# Reading nanobody mutations against glutaredoxin

The target, glutaredoxin: MAMTKTKELVSSNAVVVFSKTYCPYCTSVKKLLDQLGAKYKVVELDTESDGSEIQTALAEWTGQRTVPNVFIGGKHIGGCDSTTAKHSQGQLVPLLTEAGAV

The starting binder, a nanobody: EVQLVESGGRLVRTGGSLRLSCAASGYISSTTNAGWFRQAPGKEREVVAAIFGRGGLTWYADSVKGRFTISRDNAKNTVYLQMNSLKPEDTAVYYCAREAEDDDDDGEVIDFDYWGQGTQVTVSS

Computed backbone of the complex, before any changes:
């Protein structure tokens, strides 16, 4: 089921970015994570056969139906603005470190 | 109800140019995210270009980068795809798509809600 798969993706990876290939905000988040040297898993919802079901599950679970949808250490971080804000506030690198992604 | 109507598809020779238009009827904000998709016979539909209301950022598939330009005219609520240096592999039905609402939180993209019926582009060798 998509909810079970979604939760397993989040729980089994230090960082998960739910993304769409054409989304510039998704690209911005990936670039930030690359610049910080973070390891992350990308799930491209526009190319996954069950991508729309995963997106529905994320909305039910977190209240966020949009991409990028970022999880670090199993914690829901949010989208591009939320992730960028945590970095500006000096909070992103500690989260990545705690999750073992850097 | 919102309807999207594509126009401008036709037969052109390799190396030619076309401009596709996508006019919206009904109520939809002119700054909602928009995209052009295409589907060739026997292939899955793929995104070609997108324009995002936040900042007017554009995105292009690698196969069309440098040849295609997405733009919009907010006053006419119309989205365009300028296609230059056309190749036979660009042959497809082209669809425009729009999100129903502006994305004003967290810089996020949601599913495209409205789709046009498509316009055929054929590029002959």
């Amino acid at each position: 089921m998509a909810m079970t798969k979604t939760k397993e993706l989040v729980s089994s990876n230090a960082v998960v970015v739910f993304s769409k290939t054409y989304c510039p905000y998704c690209t911005s988040v990936k670039k930030l994570l690359d610049q910080l040297g973070a390891k992350y898993k990308v799930v491209e919802l526009d190319t996954e056969s069950d991508g729309s079901e995963i997106q529905t599950a994320l909305a039910e679970w977190t209240g966020q139906r949009t991409v990028p949808n970022v999880f670090i250490g199993g914690k829901h971080i949010g989208g591009c603005d939320s992730t960028t804000a945590k970095h500006s506030q000096g909070q992103l690198v500690p989260l990545l470190t705690e999750a073992g992604a850097v | 109800e919102v309807q999207l109507v594509e126009s401008g598809g036709r037969l052109v020779r390799t190396g030619g140019s076309l401009r596709l238009s996508c006019a919206a009827s009904g109520y939809i904000s002119s700054t909602t995210n928009a995209g052009w998709f295409r589907q060739a016979p026997g292939k899955e539909r793929e995104v070609v270009a997108a324009i995002f209301g936040r900042g007017g950022l554009t995105w292009y598939a690698d196969s069309v980068k440098g040849r295609f330009t997405i733009s919009r005219d907010n006053a006419k609520n119309t989205v365009y795809l300028q296609m230059n240096s056309l190749k036979p592999e660009d042959t497809a039905v082209y669809y425009c798509a729009r999100e129903a609402e502006d994305d004003d939180d967290d810089g996020e993209v949601i599913d495209f809600d409205y789709w046009g019926q498509g316009t055929q582009v054929t590029v002959s060798s």

The site on glutaredoxin includes loop residues K20 to C23 and R65 to P68, with helical residues P24, Y25, Q55, C80 and D81. At the start, the binder's CDR2 loop covers target T21, Y22, P24 and Y25, while its CDR3 loop reaches from target K20, along R65 to V67, to the area around D81. Numbering is sequential along each chain, with no antibody scheme.

All structures and binding outcomes here are computed, not measured.

## Trial 1: I110G

Q: Does I110G cost us anything in predicted binding to glutaredoxin?

A: No, it brings a large predicted gain and is carried forward. In CDR3, isoleucine rests against target R65 and T66. Glycine gives up that packing but forms a backbone hydrogen bond to target K20, while binder D111 gains a hydrogen bond to target Q55 and a salt bridge to R65. The bulky side chain probably keeps the loop from settling.

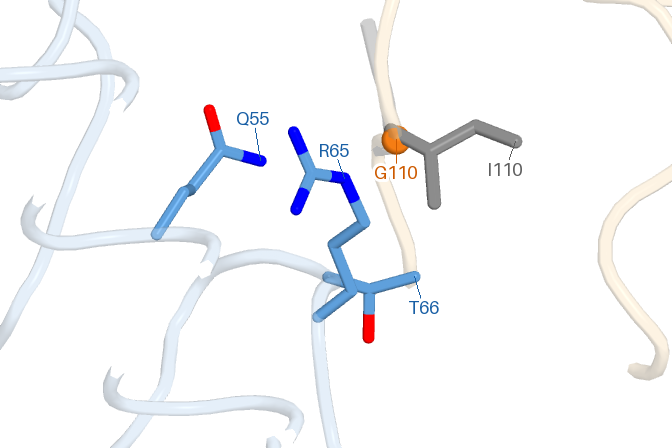
I110G near target Q55, R65 and T66, with the old side chain gray, the new residue orange and the target's residues blue. In every panel, a dashed line is a polar contact in that particular model; the text follows the consensus of the predictions, so the two can differ.

## Trial 2: D106E+E108V

Q: How would D106E+E108V change the interaction with the target?

A: It likely wouldn't change the predicted binding, and neither mutation is kept. Binder residue 106 goes from grazing target D81 to a backbone hydrogen bond with it, and valine at 108 touches target V67 as well as T66. Binder G110 loses its bond to target K20, perhaps cancelling those gains.

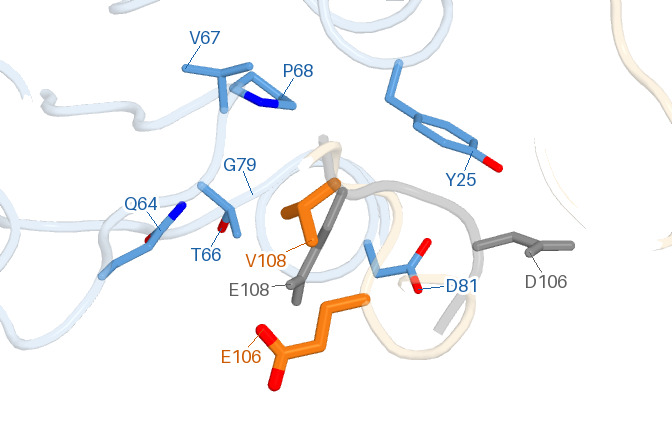
D106E+E108V near target T66, V67 and D81.

## Trial 3: D103Y+G110A+D111N

Q: How does D103Y+G110A+D111N fare compared with the best design so far?

A: It fares better in the prediction, and all three mutations are kept. Binder Y103 lies against target R65 and T66, where aspartate has no lasting contact. Alanine at 110 preserves the backbone bond to target K20. Asparagine at 111 hydrogen-bonds to K20, giving up the salt bridges to target K20 and R65 and the bond to Q55. This trial alone cannot divide the credit.

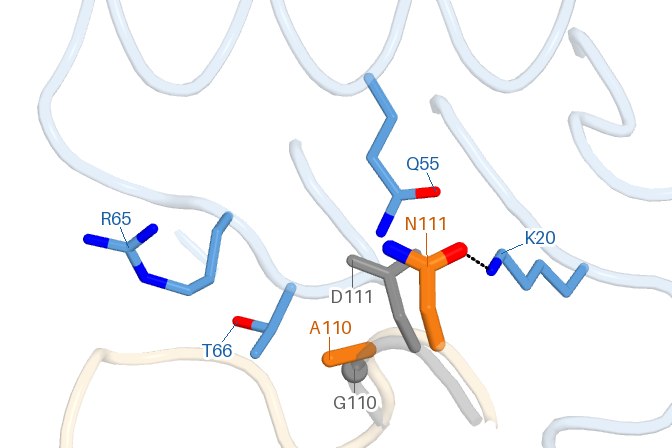
G110A+D111N near target K20, Q55, R65 and T66.

## Trial 4: L57I+Y103D+G107A

Q: Claim: L57I+Y103D+G107A improves on the best design so far. Agree or disagree?

A: Disagree; it is predicted to bind worse. In CDR2, isoleucine at 57 touches target P24 and Y25 just as leucine does. Aspartate at 103 loses tyrosine's packing against target R65 and T66, and alanine at 107 trades a backbone bond to T66 for contact with Y25. Loosening the hold on T66 may be the cost.

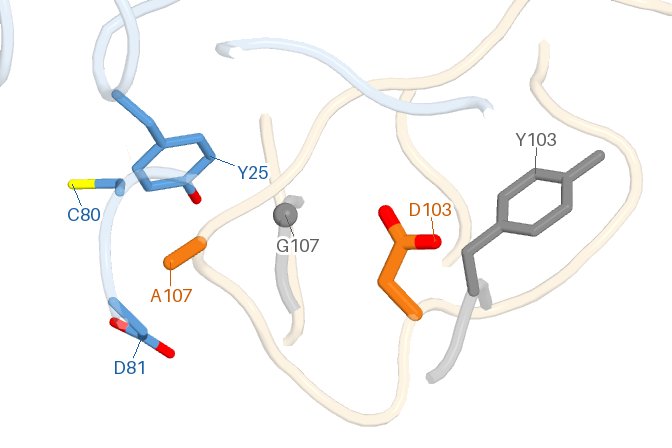
Y103D+G107A near target Y25, C80 and D81, with the old binder overlaid on the new pose.

## Trial 5: R54L+A110T

Q: Does R54L+A110T cost us any binding?

A: Yes, predicted binding drops. Neither arginine nor leucine at CDR2 position 54 touches the target consistently. Threonine at 110 keeps the backbone bond to target K20 and adds packing against R65 and T66. Its branched side chain may crowd that spot, although the two mutations are not separated.

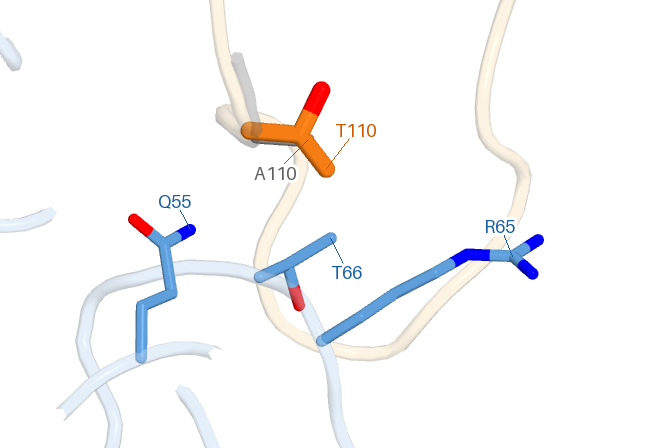
A110T near target Q55, R65 and T66.

## Trial 6: N111D

Q: How would N111D change the interaction?

A: It would weaken it, according to the prediction. Aspartate replaces asparagine's hydrogen bond to target K20 with salt bridges to K20 and R65 and a bond to Q55. Elsewhere, however, binder L57, D105 and D106 lose packing against target Y25, T66 and G78, respectively. Burying a charge means shedding water, a cost the salt bridges may not repay. Asparagine stays.

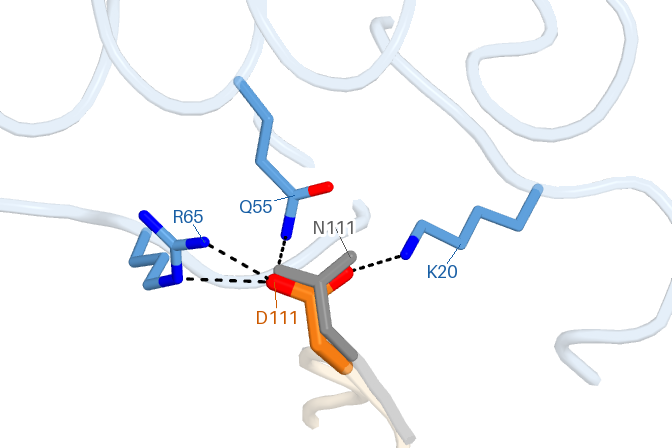
N111D near target K20, Q55 and R65.

## Trial 7: D106G+E108A

Q: How does D106G+E108A compare with the best design so far?

A: It is predicted to fare far worse. Binder D106 rests along target G78, G79 and S82, hydrogen-bonding to the latter two; glycine only brushes target Y25. Alanine at 108 keeps a backbone bond to target V67 but loses packing against Y25. The binder shifts, and its V109 leaves target C23 and Y25. The original side chains may help position CDR3, despite lying near the target's acidic D81.

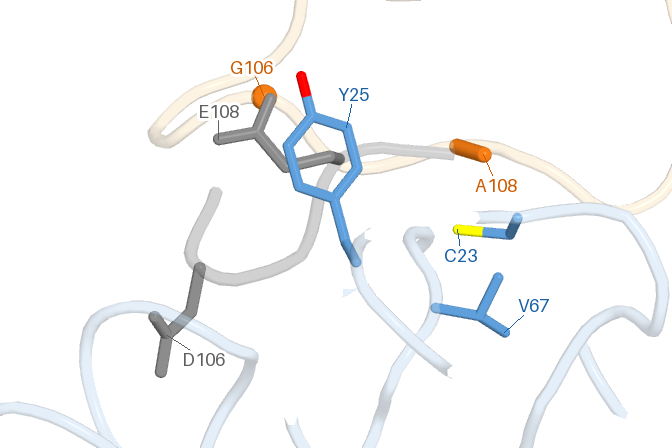
D106G+E108A near target C23, Y25 and V67, with the old binder overlaid on the new pose.

## Trial 8: D106M+V109H

Q: Claim: D106M+V109H binds better than the best design so far. Agree or disagree?

A: Agree, it is predicted to bind better, and both mutations are kept. Histidine at 109 gives up valine's contacts with target C23 and Y25, but retains packing against Y22 and V67 and the backbone bond to V67. It also hydrogen-bonds to Y22. Methionine at 106 loses aspartate's bonds to target G79 and S82 but removes a negative charge near D81. Either change could be responsible.

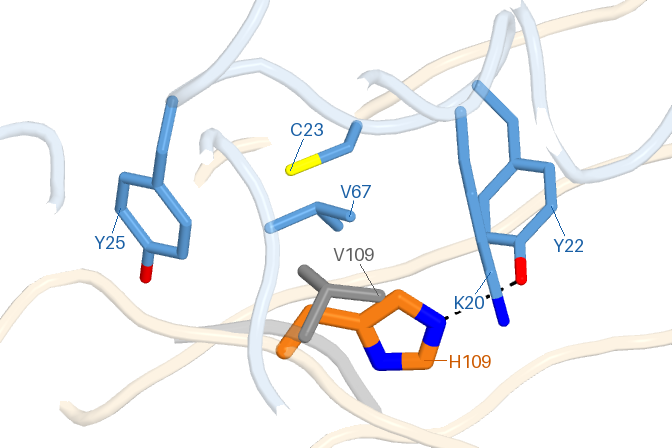
V109H near target K20, Y22, C23, Y25 and V67.

## Trial 9: E101Q

Q: Does E101Q cost us anything in binding?

A: Yes, predicted binding is weaker. In CDR3, E101 only skims target R65, and glutamine makes no lasting contact. The contacts explain little, though a longer-range attraction to the positive arginine may be lost.

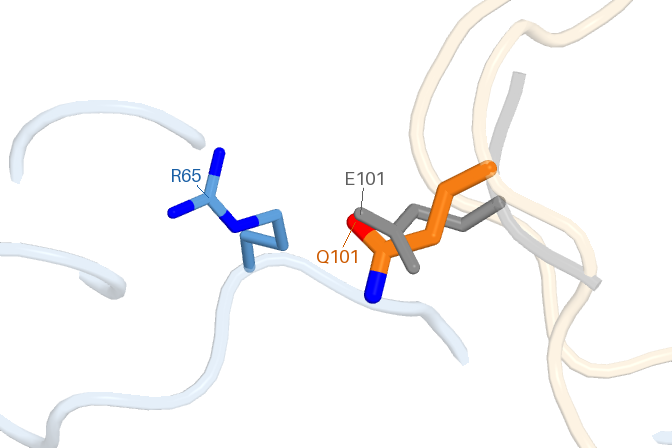
E101Q near target R65.

## Trial 10: A110D

Q: How would A110D change the interaction with glutaredoxin?

A: It would greatly weaken predicted binding. Binder A110 now nestles against target R65 and T66, its backbone bonded to K20 and Q55. The aspartate variant cannot be placed reliably, so its contacts are unknown. A larger, charged group plausibly fits this snug spot poorly, even with positive residues nearby.

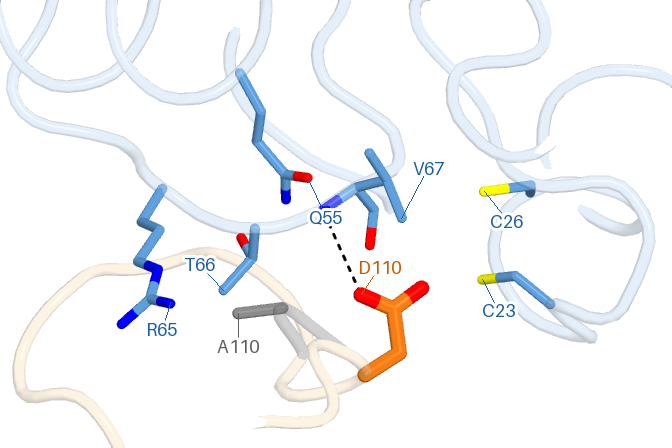
A110D with target residues including Q55, R65, T66 and V67.

## Trial 11: H109A

Q: How does H109A fare beside the best design so far?

A: Far worse, in the prediction. Alanine retains the backbone bond to target V67 and touches C23, but loses histidine's hydrogen bond to Y22 and its packing against Y22 and V67. Binder A110 also loses contact with target Q55, R65 and T66, suggesting that the ring helps seat its neighbour.

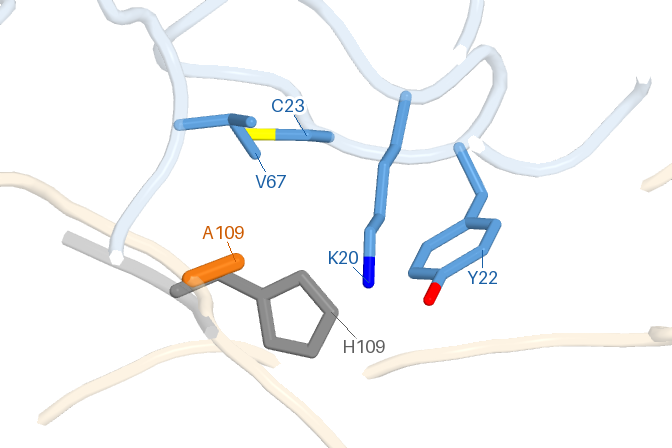
H109A near target K20, Y22, C23 and V67.

## Trial 12: F52E

Q: Claim: F52E makes a better binder than the best design so far. Agree or disagree?

A: Disagree; it is predicted to bind far worse. In CDR2, F52 lies against the rings of target Y22, P24 and Y25. With glutamate, no dependable arrangement of the complex emerges. A charged side chain is probably a poor match for this largely nonpolar patch.

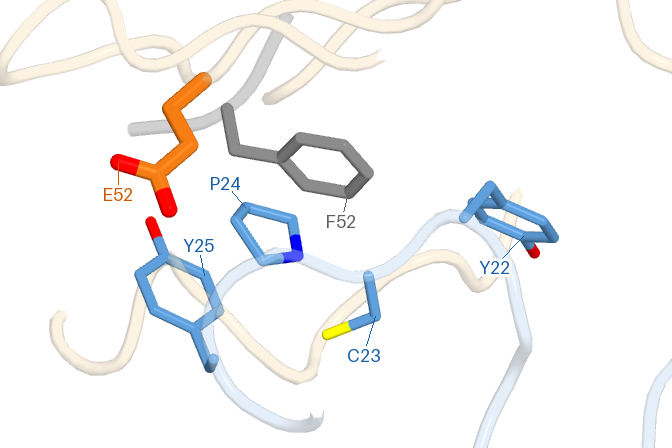
F52E near target Y22, C23, P24 and Y25, with the variant overlaid on the earlier design's pose.

## Trial 13: H109A+A110G

Q: Does H109A+A110G cost us any binding?

A: Yes, predicted binding falls. Alanine at 109 again loses the hold on target Y22. Glycine at 110 keeps the backbone bond to target K20, but not the contacts with Q55, R65 and T66. The loss is smaller than with H109A alone, so glycine's flexibility may help the loop adjust to the missing ring.

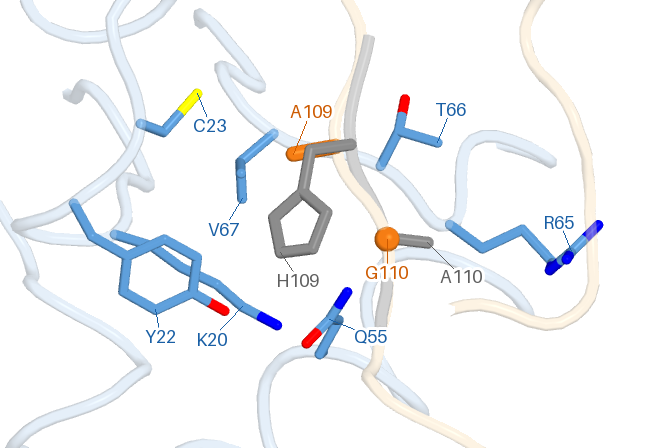
H109A+A110G near target K20, Y22, Q55, R65 and T66.

## Trial 14: M106R

Q: How would M106R change the interaction?

A: It would strengthen predicted binding, and the mutation is carried forward. Methionine and arginine both merely graze target D81, so direct contacts do not explain the gain. Attraction between arginine and that acidic residue is a reasonable guess, though no salt bridge appears.

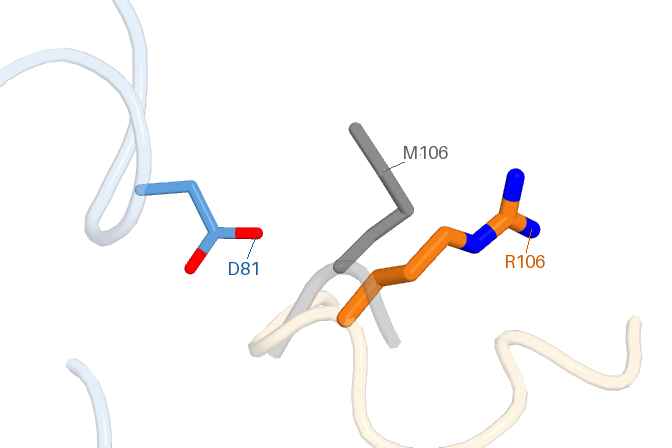
M106R near target D81.

## Trial 15: A110L

Q: Briefly, how does A110L compare with the best design so far?

A: It is predicted to fare far worse. Alanine fits against target R65 and T66, with backbone bonds to K20 and Q55, whereas the leucine variant has no trustworthy placement. Because leucine is uncharged, this points to size as a limit at 110, consistent with the isoleucine, threonine and aspartate results.

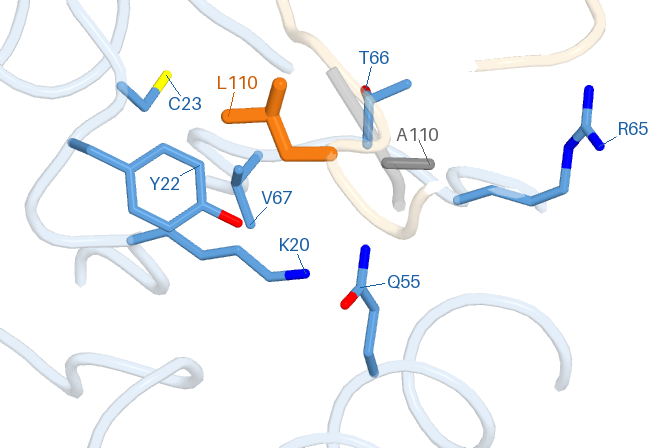
A110L with target residues including K20, Q55, R65 and T66.

## Trial 16: R106H+H109W

Q: Claim: R106H+H109W outdoes the best design so far. Agree or disagree?

A: Disagree; predicted binding is far worse. The modelled complex is too uncertain to read new contacts from. Tryptophan may be too large for the place binder H109 occupies against target Y22 and V67, while histidine at 106 gives up most of the positive charge near target D81. Neither effect is isolated.

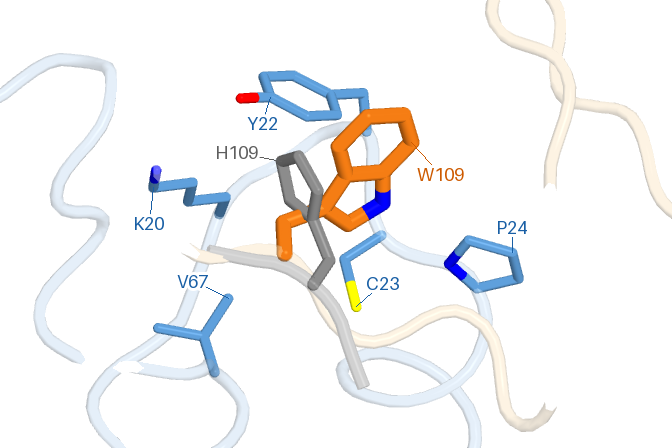
H109W with target K20, Y22, C23, P24 and V67.

## The final design and what the target favors

The best design overall comes from trial 14 and carries D103Y+D106R+V109H+I110A+D111N. It is predicted to bind far better than the start, with a confidently modelled interface.

Its sequence: EVQLVESGGRLVRTGGSLRLSCAASGYISSTTNAGWFRQAPGKEREVVAAIFGRGGLTWYADSVKGRFTISRDNAKNTVYLQMNSLKPEDTAVYYCAREAEDYDDRGEHANFDYWGQGTQVTVSS

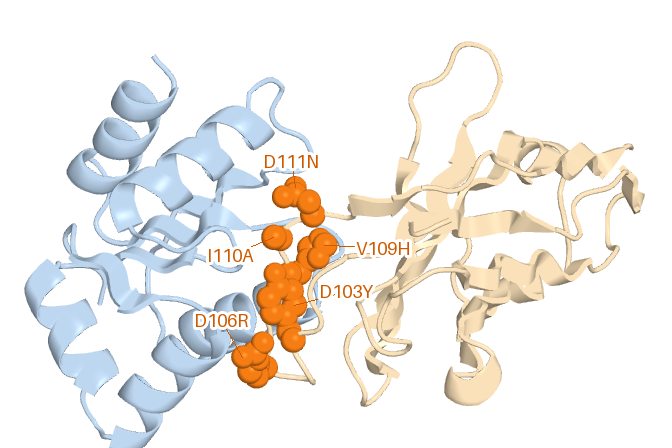
The final complex, with the target pale blue, the binder pale orange and side chains that differ from the start as orange spheres.

The predictions favor a binder that surrounds target Y22 with nonpolar and aromatic side chains: framework V47, F52 and W59 in CDR2, and H109 and F112 in CDR3. Binder F52 and L57 cover target P24 and Y25, while binder Y103 and E108 rest against target T66.

Within CDR3, they favor histidine at 109, bonding to target Y22 and the V67 backbone; a very small residue at 110, whose backbone can reach target K20; and neutral asparagine over aspartate at 111. At the margins, they prefer glutamate at 101 near target R65 and arginine at 106 near target D81. They weigh against bulk or negative charge at 110, glutamate at 52, alanine at 109, and stripping the side chains from 106 and 108 together.